# A helical minibinder against an actinomycete inorganic pyrophosphatase

The target is an inorganic pyrophosphatase from Actinomycetes, an enzyme that hydrolyses pyrophosphate to phosphate. The site considered here is a helical surface and its neighbouring loops, where nonpolar side chains lie among acidic ones.

Target sequence: MTGTSDRYFAALDELVGTSRVVIDRPAGTAHPRVPQAIYPLDYGYLDGTTGGDGDGIDVFVGVEEGLGVVGVLLTADVAKRDVEVKVLLDCSALEIVAARAFVSEVLEIGGVLVRRSPEREQAG

Starting sequence of the 67-residue minibinder: SILEYIGIEEFGMSKEQAEEFSDEAVHIAQKRAKKQSGIDMTPEEARKYLDQPEQLELIKLILKANQ

Predicted starting complex, target first:
Amino acid sequence: MTGTSDRYFAALDELVGTSRVVIDRPAGTAHPRVPQAIYPLDYGYLDGTTGGDGDGIDVFVGVEEGLGVVGVLLTADVAKRDVEVKVLLDCSALEIVAARAFVSEVLEIGGVLVRRSPEREQAG
Amino acid sequence: SILEYIGIEEFGMSKEQAEEFSDEAVHIAQKRAKKQSGIDMTPEEARKYLDQPEQLELIKLILKANQ
Repeated sequence: MTGTSDRYFAALDELVGTSRVVIDRPAGTAHPRVPQAIYPLDYGYLDGTTGGDGDGIDVFVGVEEGLGVVGVLLTADVAKRDVEVKVLLDCSALEIVAARAFVSEVLEIGGVLVRRSPEREQAG
Repeated sequence: SILEYIGIEEFGMSKEQAEEFSDEAVHIAQKRAKKQSGIDMTPEEARKYLDQPEQLELIKLILKANQ
């Protein structure tokens, strides 16, 4: 149902708006466990939320300040037995592709991109 | 630019697609430099930065994944 995805992204807007965004893997830095994997954009978490291993919800942060939540990457990693949501915040179209490519091609983790509905972009 | 050439020759972009891609990459580089370091790059400075081998390799990886 189209209204269901609107509520999901509206809730993410609220989590982002009420949380501190912490960047702990700036663009250009190496992944801590895969040193040849270089982050193509800023990556971090929403401080004050609960996500992975006691850290907040993961977020990729682009350069389009004020654009807001544009989608999510849904990841499933069989080796880790882990399913996560990675928020795409302030990401341009190219940055969305870069984030997806990093997860699926560089880190080789199963991932599904869910883009936010274009009709909601105009409400901001 | 080297990015436009790579887009056309290695990834099959039209000239127009390659120009748009290059412009987007320049835009992102300018905004990231401002965000991370407070530096106001000109478009020419951003293109020169993106021509560096490390940046070209990252960009090729992204383009390959998008095929």

All structures and binding outcomes below come from a computational model, and none has been measured experimentally.

Helix 2 of the binder crosses target Leu94 and Glu95 and reaches the loops bearing Asp42, Val63 and Glu64. Helix 4 lies against target Pro40 and the helical stretch from Val97 to Val106. Each mutant of the binder is made from, and compared with, the reference, meaning the best design so far. Initially this is the starting sequence.

## Helix 2 and the surface around target Val63

Gln36Met replaces a binder glutamine that hydrogen bonds to target Asp42. Owing to this substitution, the predicted interaction is undermined, and the reference stands. Methionine only grazes target Pro26 and Asp42. Its thioether cannot donate a hydrogen bond to a carboxylate, which probably accounts for the loss.

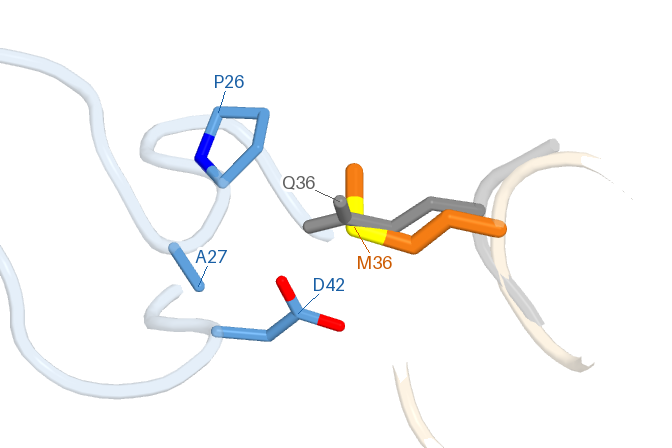
Gln36Met near target Pro26, Ala27 and Asp42, with the old side chain in gray, the new one in orange and target residues in blue. Only one of the repeated predictions is pictured each time, with dashes for its possible hydrogen bonds; the description keeps to bonds found in a majority of the models.

Ile28Gln alters a side chain nestled against target Val63, Leu94 and Glu95. Computed against the reference, the outcome is negative for binding. The mutant cannot be placed reliably on the target, so its contacts are unknown. A plausible cause is the cost of stripping water from an amide in a largely nonpolar niche.

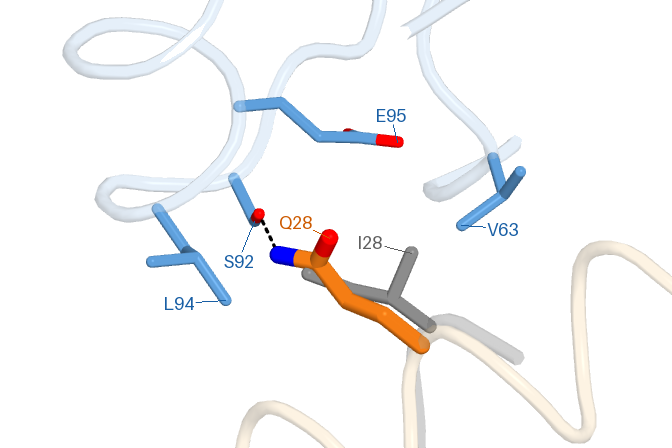
Ile28Gln among target Val63, Ser92, Leu94 and Glu95.

Ile28Met changes the same isoleucine, while Arg32Phe removes an arginine that touches target Ala27, hydrogen bonds to the Pro40 backbone and pairs with Glu95. Built from the reference, this mutant is predicted to be much the weaker binder. Its position is again uncertain. Methionine lacks the compact branching of isoleucine and phenylalanine lacks hydrogen bond donors, so either could be responsible.

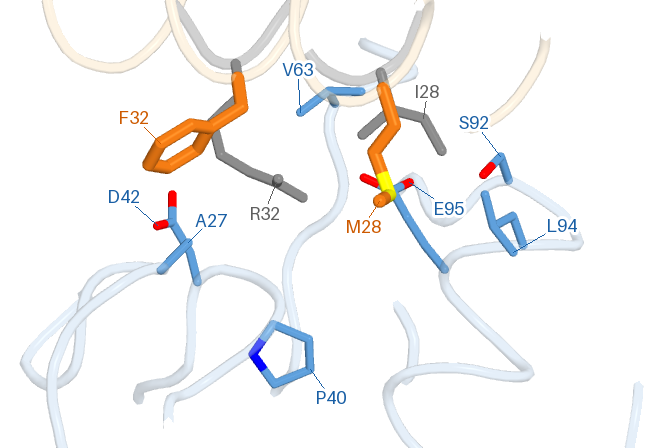
Arg32Phe and Ile28Met with target Ala27, Pro40, Val63, Leu94 and Glu95.

## Helix 4 and the lysines facing the acidic loops

Lys31Val and Ile62Leu come together. Binder Lys31 rests on target Val63 and forms a salt bridge with Glu64, while binder Ile62 contacts target Ala98. Taken as a pair, the substitutions appear to disfavor binding in the model. Val31 and Leu62 keep the nonpolar contacts, but the salt bridge disappears. Elsewhere, binder Glu24 gains hydrogen bonds, binder Lys35 and Gln36 lose theirs, and binder Leu61 leaves target Val106. The missing charge pair is a reasonable suspect, although it is not tested separately.

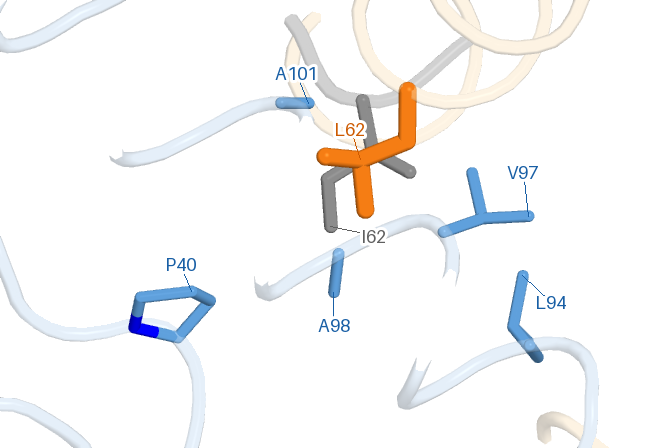
Ile62Leu near target Pro40, Leu94, Val97, Ala98 and Ala101.

Leu58Glu puts an acid where leucine leans on target Pro40. If the binder undergoes this substitution, its complex is expected to form about as readily, and the reference keeps leucine. Glutamate still touches the proline, suggesting that its methylene groups can stand in for the nonpolar side chain.

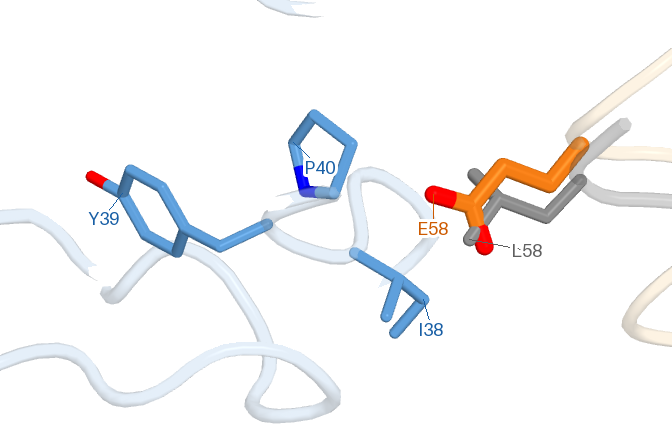
Leu58Glu beside target Ile38, Tyr39 and Pro40.

Lys35Arg is combined with Asn66Asp. The lysine pairs with target Asp42 and hydrogen bonds to the Gly62 backbone, and the asparagine lies against target Val97. With these substitutions, the modelled interaction is essentially undisturbed, and neither is adopted. Arg35 reproduces the contacts of lysine, while Asp66 retains target Val97 and adds a salt bridge to Arg100. A new ion pair may bring little when both charges must give up some hydration, though the two substitutions could also offset each other.

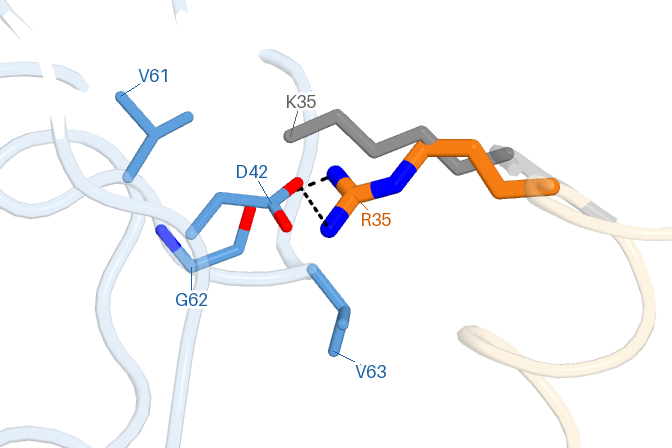
Lys35Arg with target Asp42, Val61, Gly62 and Val63.

## The contacts with target Leu94 and Glu64

Phe21Leu and His27Asn exchange two rings in helix 2 for smaller groups. The phenylalanine sits on target Leu94, and the histidine hydrogen bonds to target Glu64. The computed comparison is positive for binding, and this mutant becomes the reference.

Leu21 maintains the contact with target Leu94, whereas Asn27 scarcely reaches Glu64. The contacts of helix 4 also change: binder Leu61 gains target Pro40, Ala101 and Phe102, as binder Ile62 loses target Ala98 and binder Ala65 loses target Ala101 and Glu105. The smaller side chains may let the whole binder settle differently, but neither can be credited alone.

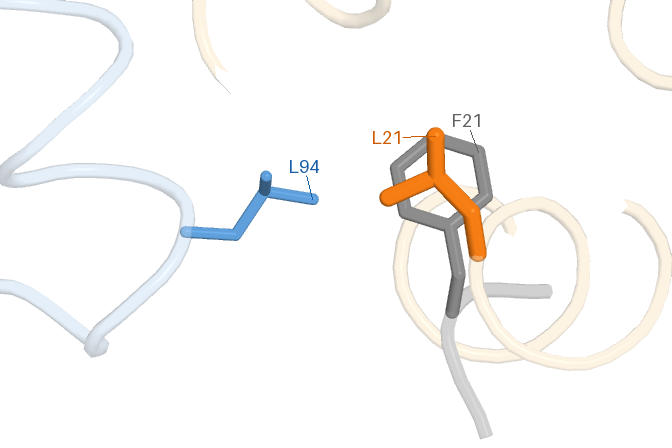
Phe21Leu next to target Leu94.

## The loop from target Ile38 to Asp42

Lys35Arg is now made alone, replacing the lysine that still engages target Asp42 and the Gly62 backbone. Derived from the new reference, the mutant is the weaker binder by prediction and is set aside. Arginine preserves those interactions and adds a hydrogen bond to the backbone of target Val61, so the contacts do not explain the decline.

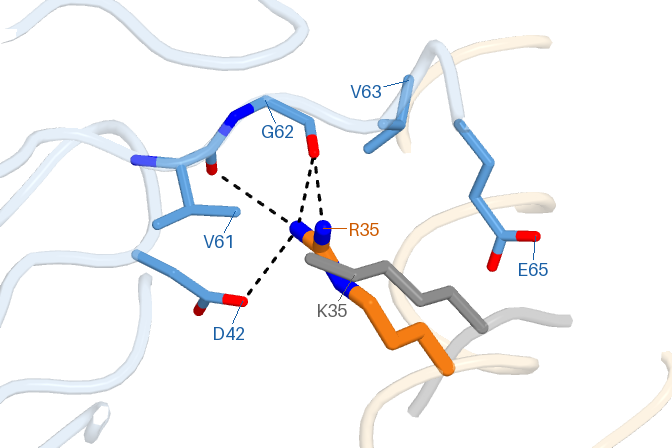
Lys35Arg near target Asp42, Val61, Gly62, Val63 and Glu65.

The same Lys35Arg substitution is next joined by Leu58Arg, at the leucine resting on target Pro40. Taken together, they appear to favor binding in the model, and both enter the reference.

Arg35 holds target Asp42 and Gly62, while Arg58 lies against target Ile38. Binder Glu24 gains hydrogen bonds to target Ser92 and the Ala93 backbone, binder Asn27 now bonds to target Glu64, and binder Leu61 gives up its recently acquired contacts. Because Lys35Arg alone is unfavorable in this same background, the benefit points to Leu58Arg, at least in the company of Arg35. Its long side chain may allow a seating that suits the polar groups of helix 2.

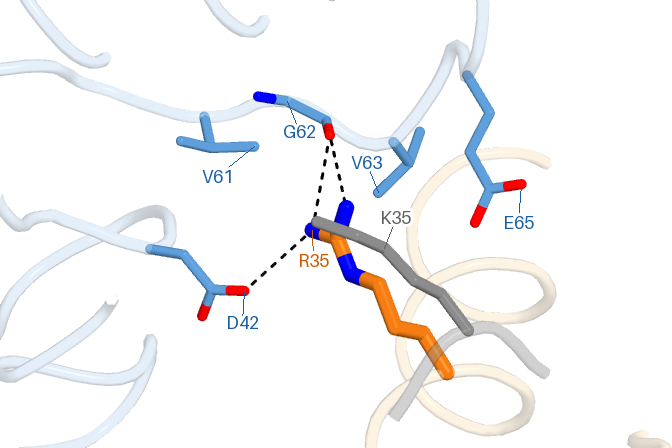
Lys35Arg in the double mutant, with target Asp42, Val61, Gly62, Val63 and Glu65.

Arg35Ile takes away the guanidinium group that engages target Asp42 and the Gly62 backbone. If the binder carries this substitution, the complex is predicted to form about as readily, and arginine stays in the reference. Ile35 meets target Val63 and Glu65, and binder Arg32 also gains contact with Val63. New packing apparently compensates for the lost polar bonds, so this salt bridge seems replaceable.

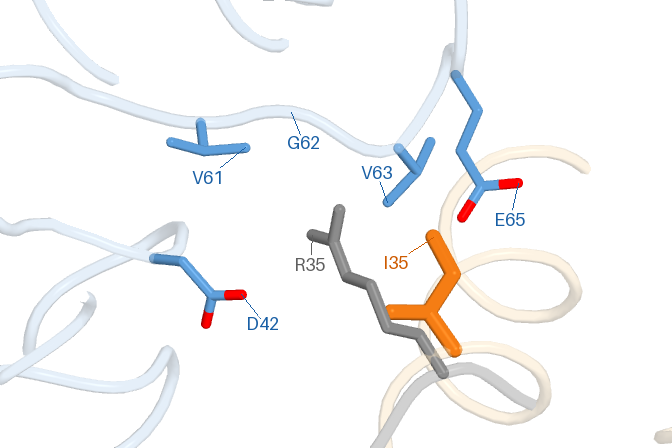
Arg35Ile among target Asp42, Val61, Gly62, Val63 and Glu65.

## The middle of helix 2 and the Val63–Glu64 loop

Asn27Gln lengthens by one methylene the amide side chain that hydrogen bonds to target Glu64. As a result, the predicted interaction is weakened, and asparagine is retained. Gln27 finds no lasting partner on the target. Since the functional group is unchanged, the likely difficulty is its placement or the added flexibility.

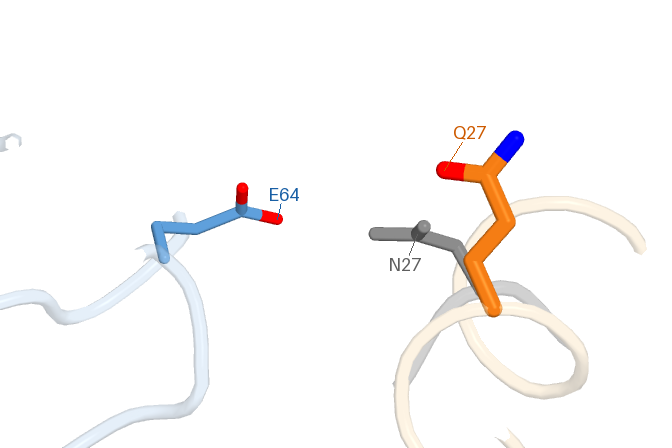
Asn27Gln beside target Glu64.

Ile28Lys and Gln36Thr replace the isoleucine lodged against target Val63, Leu94 and Glu95 and a glutamine that, in this reference, only brushes target Pro26, Ala27 and Asp42. Computed against the reference, the result is strongly negative for binding. No dependable arrangement of the complex emerges. Burying a charge between valine and leucine would be costly, and the other mutants lacking Ile28 also fare poorly, but the shorter Thr36 may contribute.

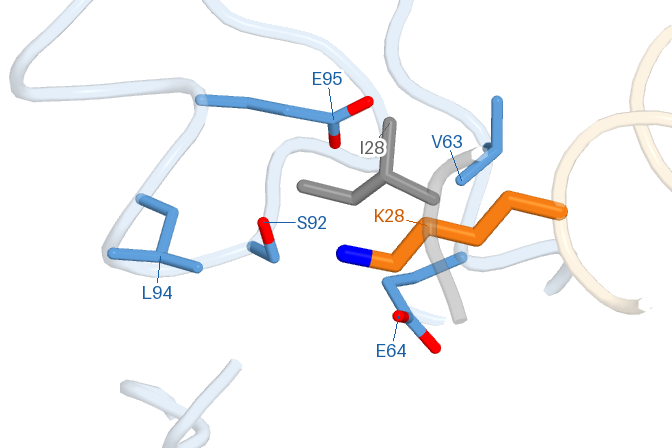
Ile28Lys with target Val63, Glu64, Ser92, Leu94 and Glu95.

Lys31Arg and Arg35His alter the lysine that contacts target Val63 and Glu64 and the arginine that contacts target Asp42 and Gly62. Made from the same reference, this mutant is modelled as a far weaker binder. Arg31 keeps the interactions of lysine and adds a hydrogen bond to the target Val63 backbone, but His35 makes no persistent contact. Histidine, shorter than arginine and mostly uncharged, seems to supply neither the ion pair nor the packing that isoleucine offers. It is the likelier cause, though a cost from Arg31 cannot be excluded.

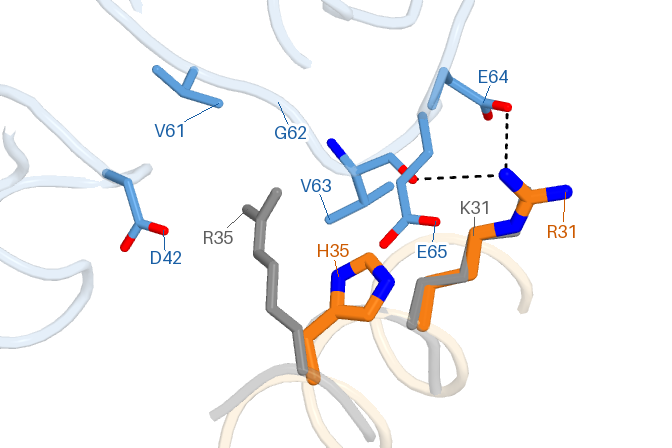
Lys31Arg and Arg35His near target Asp42 and the loop from Val61 to Glu65.

Lys31Ile and Arg35Trp place hydrophobic side chains at those same positions, the partners of target Glu64 and Asp42. In combination, they appear to disfavor predicted binding severely. The model gives no trustworthy placement for this mutant. Removing both positive charges beside acidic loops may be too costly, or the bulky indole may not fit.

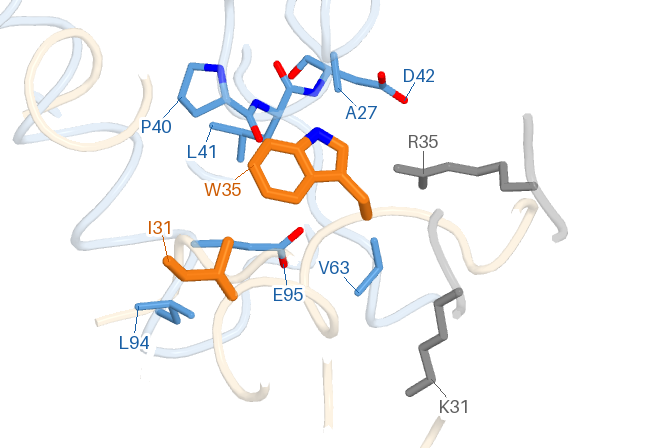
Arg35Trp and Lys31Ile, overlaid on the pose of the reference, with target Ala27, Pro40, Asp42, Val63, Leu94 and Glu95.

## Around target Ser92 and Pro40

Glu24Ile is paired with Arg58Met. The glutamate rests on target Leu94 and hydrogen bonds to Ser92 and the backbone of Ala93 and Leu94, while the arginine touches target Ile38. If the binder undergoes both substitutions, its complex is expected to form less readily, so neither is kept.

Ile24 retains only the packing against target Leu94, and Met58 touches target Ile38 and Pro40. Binder Arg35 gains a bond to the target Val61 backbone, but binder Asn27 and Arg32 lose their hydrogen bonds and binder Ala65 leaves target Glu105. A carboxylate suits the free backbone NH groups at the start of a helix, so losing this cap probably matters, although Met58 may share the blame.

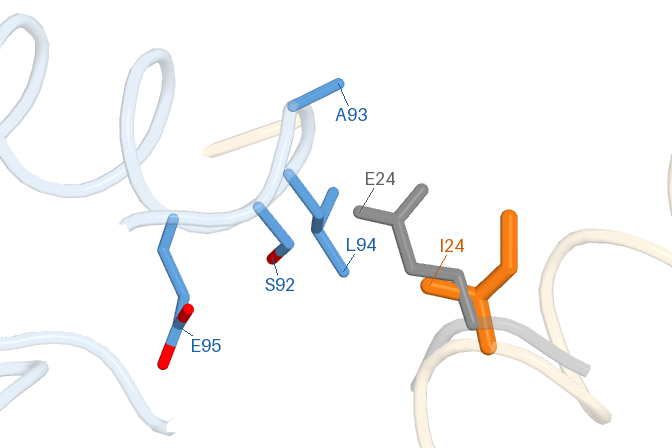
Glu24Ile beside target Ser92, Ala93, Leu94 and Glu95.

Arg32Gln replaces an arginine that contacts target Ala27 and Leu41, hydrogen bonds to the Pro40 backbone and forms a salt bridge with Glu95. Due to this substitution, the predicted interaction is reinforced, and the mutant becomes the reference.

Gln32 keeps target Ala27 and the bond to Pro40 while giving up Leu41 and the salt bridge. Binder Arg35 gains a hydrogen bond to the target Val61 backbone. A smaller, neutral donor may satisfy the proline carbonyl at a lower cost in desolvation and side-chain ordering.

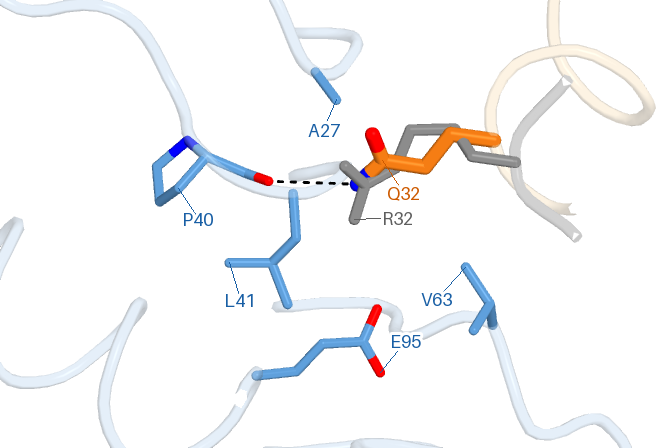
Arg32Gln among target Ala27, Pro40, Leu41, Val63 and Glu95.

Asn27Gln and Arg58Glu change the binder's partners for target Glu64 and Ile38, respectively. Against the updated reference, the computed outcome is sharply negative for binding. Gln27 again has no stable contact, and Glu58 lies on target Pro40 instead of Ile38. Packing against target Ala27, Val97 and Glu105 is also lost. Asn27Gln is unfavorable alone in the preceding reference, and reversing a charge near an acidic surface may add to the penalty. Glutamate is tolerated in place of Leu58 at the start, so any added cost may chiefly reflect the loss of arginine.

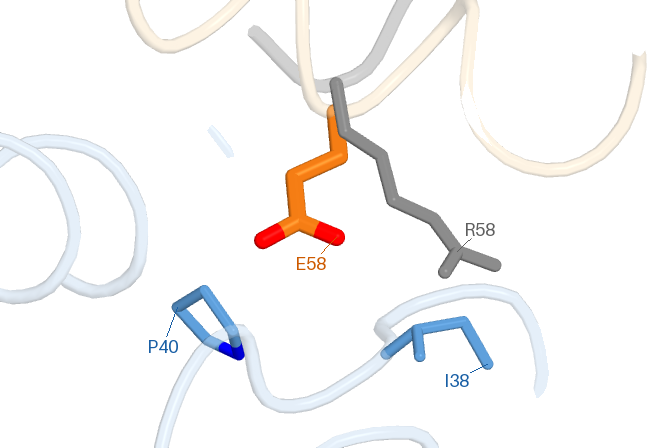
Arg58Glu next to target Ile38 and Pro40.

## A binder loop outside the contact surface

Ser14Thr adds a methyl group to a loop residue with no sustained contact with the target. Built from the reference, the mutant is predicted to be neither appreciably stronger nor weaker as a binder, and serine remains. Threonine likewise stays clear of the target, which probably explains the indifference.

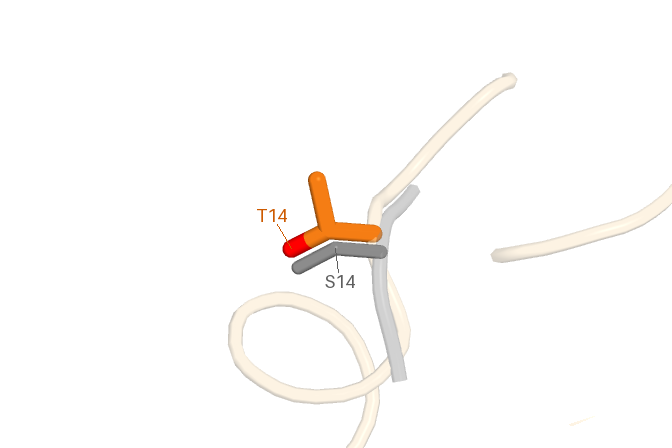
Ser14Thr in the binder, with no target residue near enough to be drawn.

## The interface as a whole

The best design carries Phe21Leu, His27Asn, Arg32Gln, Lys35Arg and Leu58Arg. Its predicted binding is far better than that of the starting design, and its interface is modelled with confidence.

Final sequence: SILEYIGIEEFGMSKEQAEELSDEAVNIAQKQAKRQSGIDMTPEEARKYLDQPEQLERIKLILKANQ

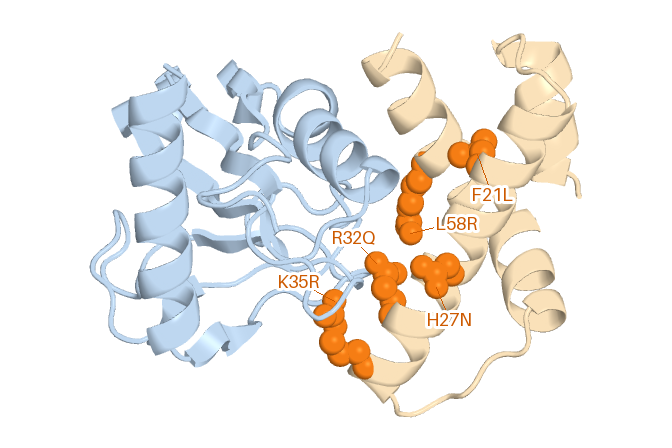
The final complex, with the target in pale blue, the binder in pale orange and side chains that differ from the start as orange spheres.

The predictions favor a nonpolar centre on helix 2, with binder Ile28 against target Val63 and Leu94 and binder Leu21 also covering Leu94. Around it they favor polar side chains of suitable reach: glutamate at binder position 24 to cap the target helix, asparagine at 27 and lysine at 31 for target Glu64, and glutamines at 32 and 36 for the target Pro40 backbone and Asp42. Position 35 accepts arginine for polar bonding or isoleucine for packing. On helix 4, arginine is preferred at 58, against target Ile38, while binder Ile62, Ala65 and Asn66 line the target helix.

The predictions argue against a polar or charged residue at binder position 28, glutamine at 27 and methionine at 36. Evidence from paired substitutions also discourages removing the charges of Glu24, Lys31 or Arg58, and placing aromatic rings at 32 or 35. Although the site is acidic, an extra salt bridge is no assurance of better predicted binding, and the models favor side chains whose size and hydrogen bonding match the local surface.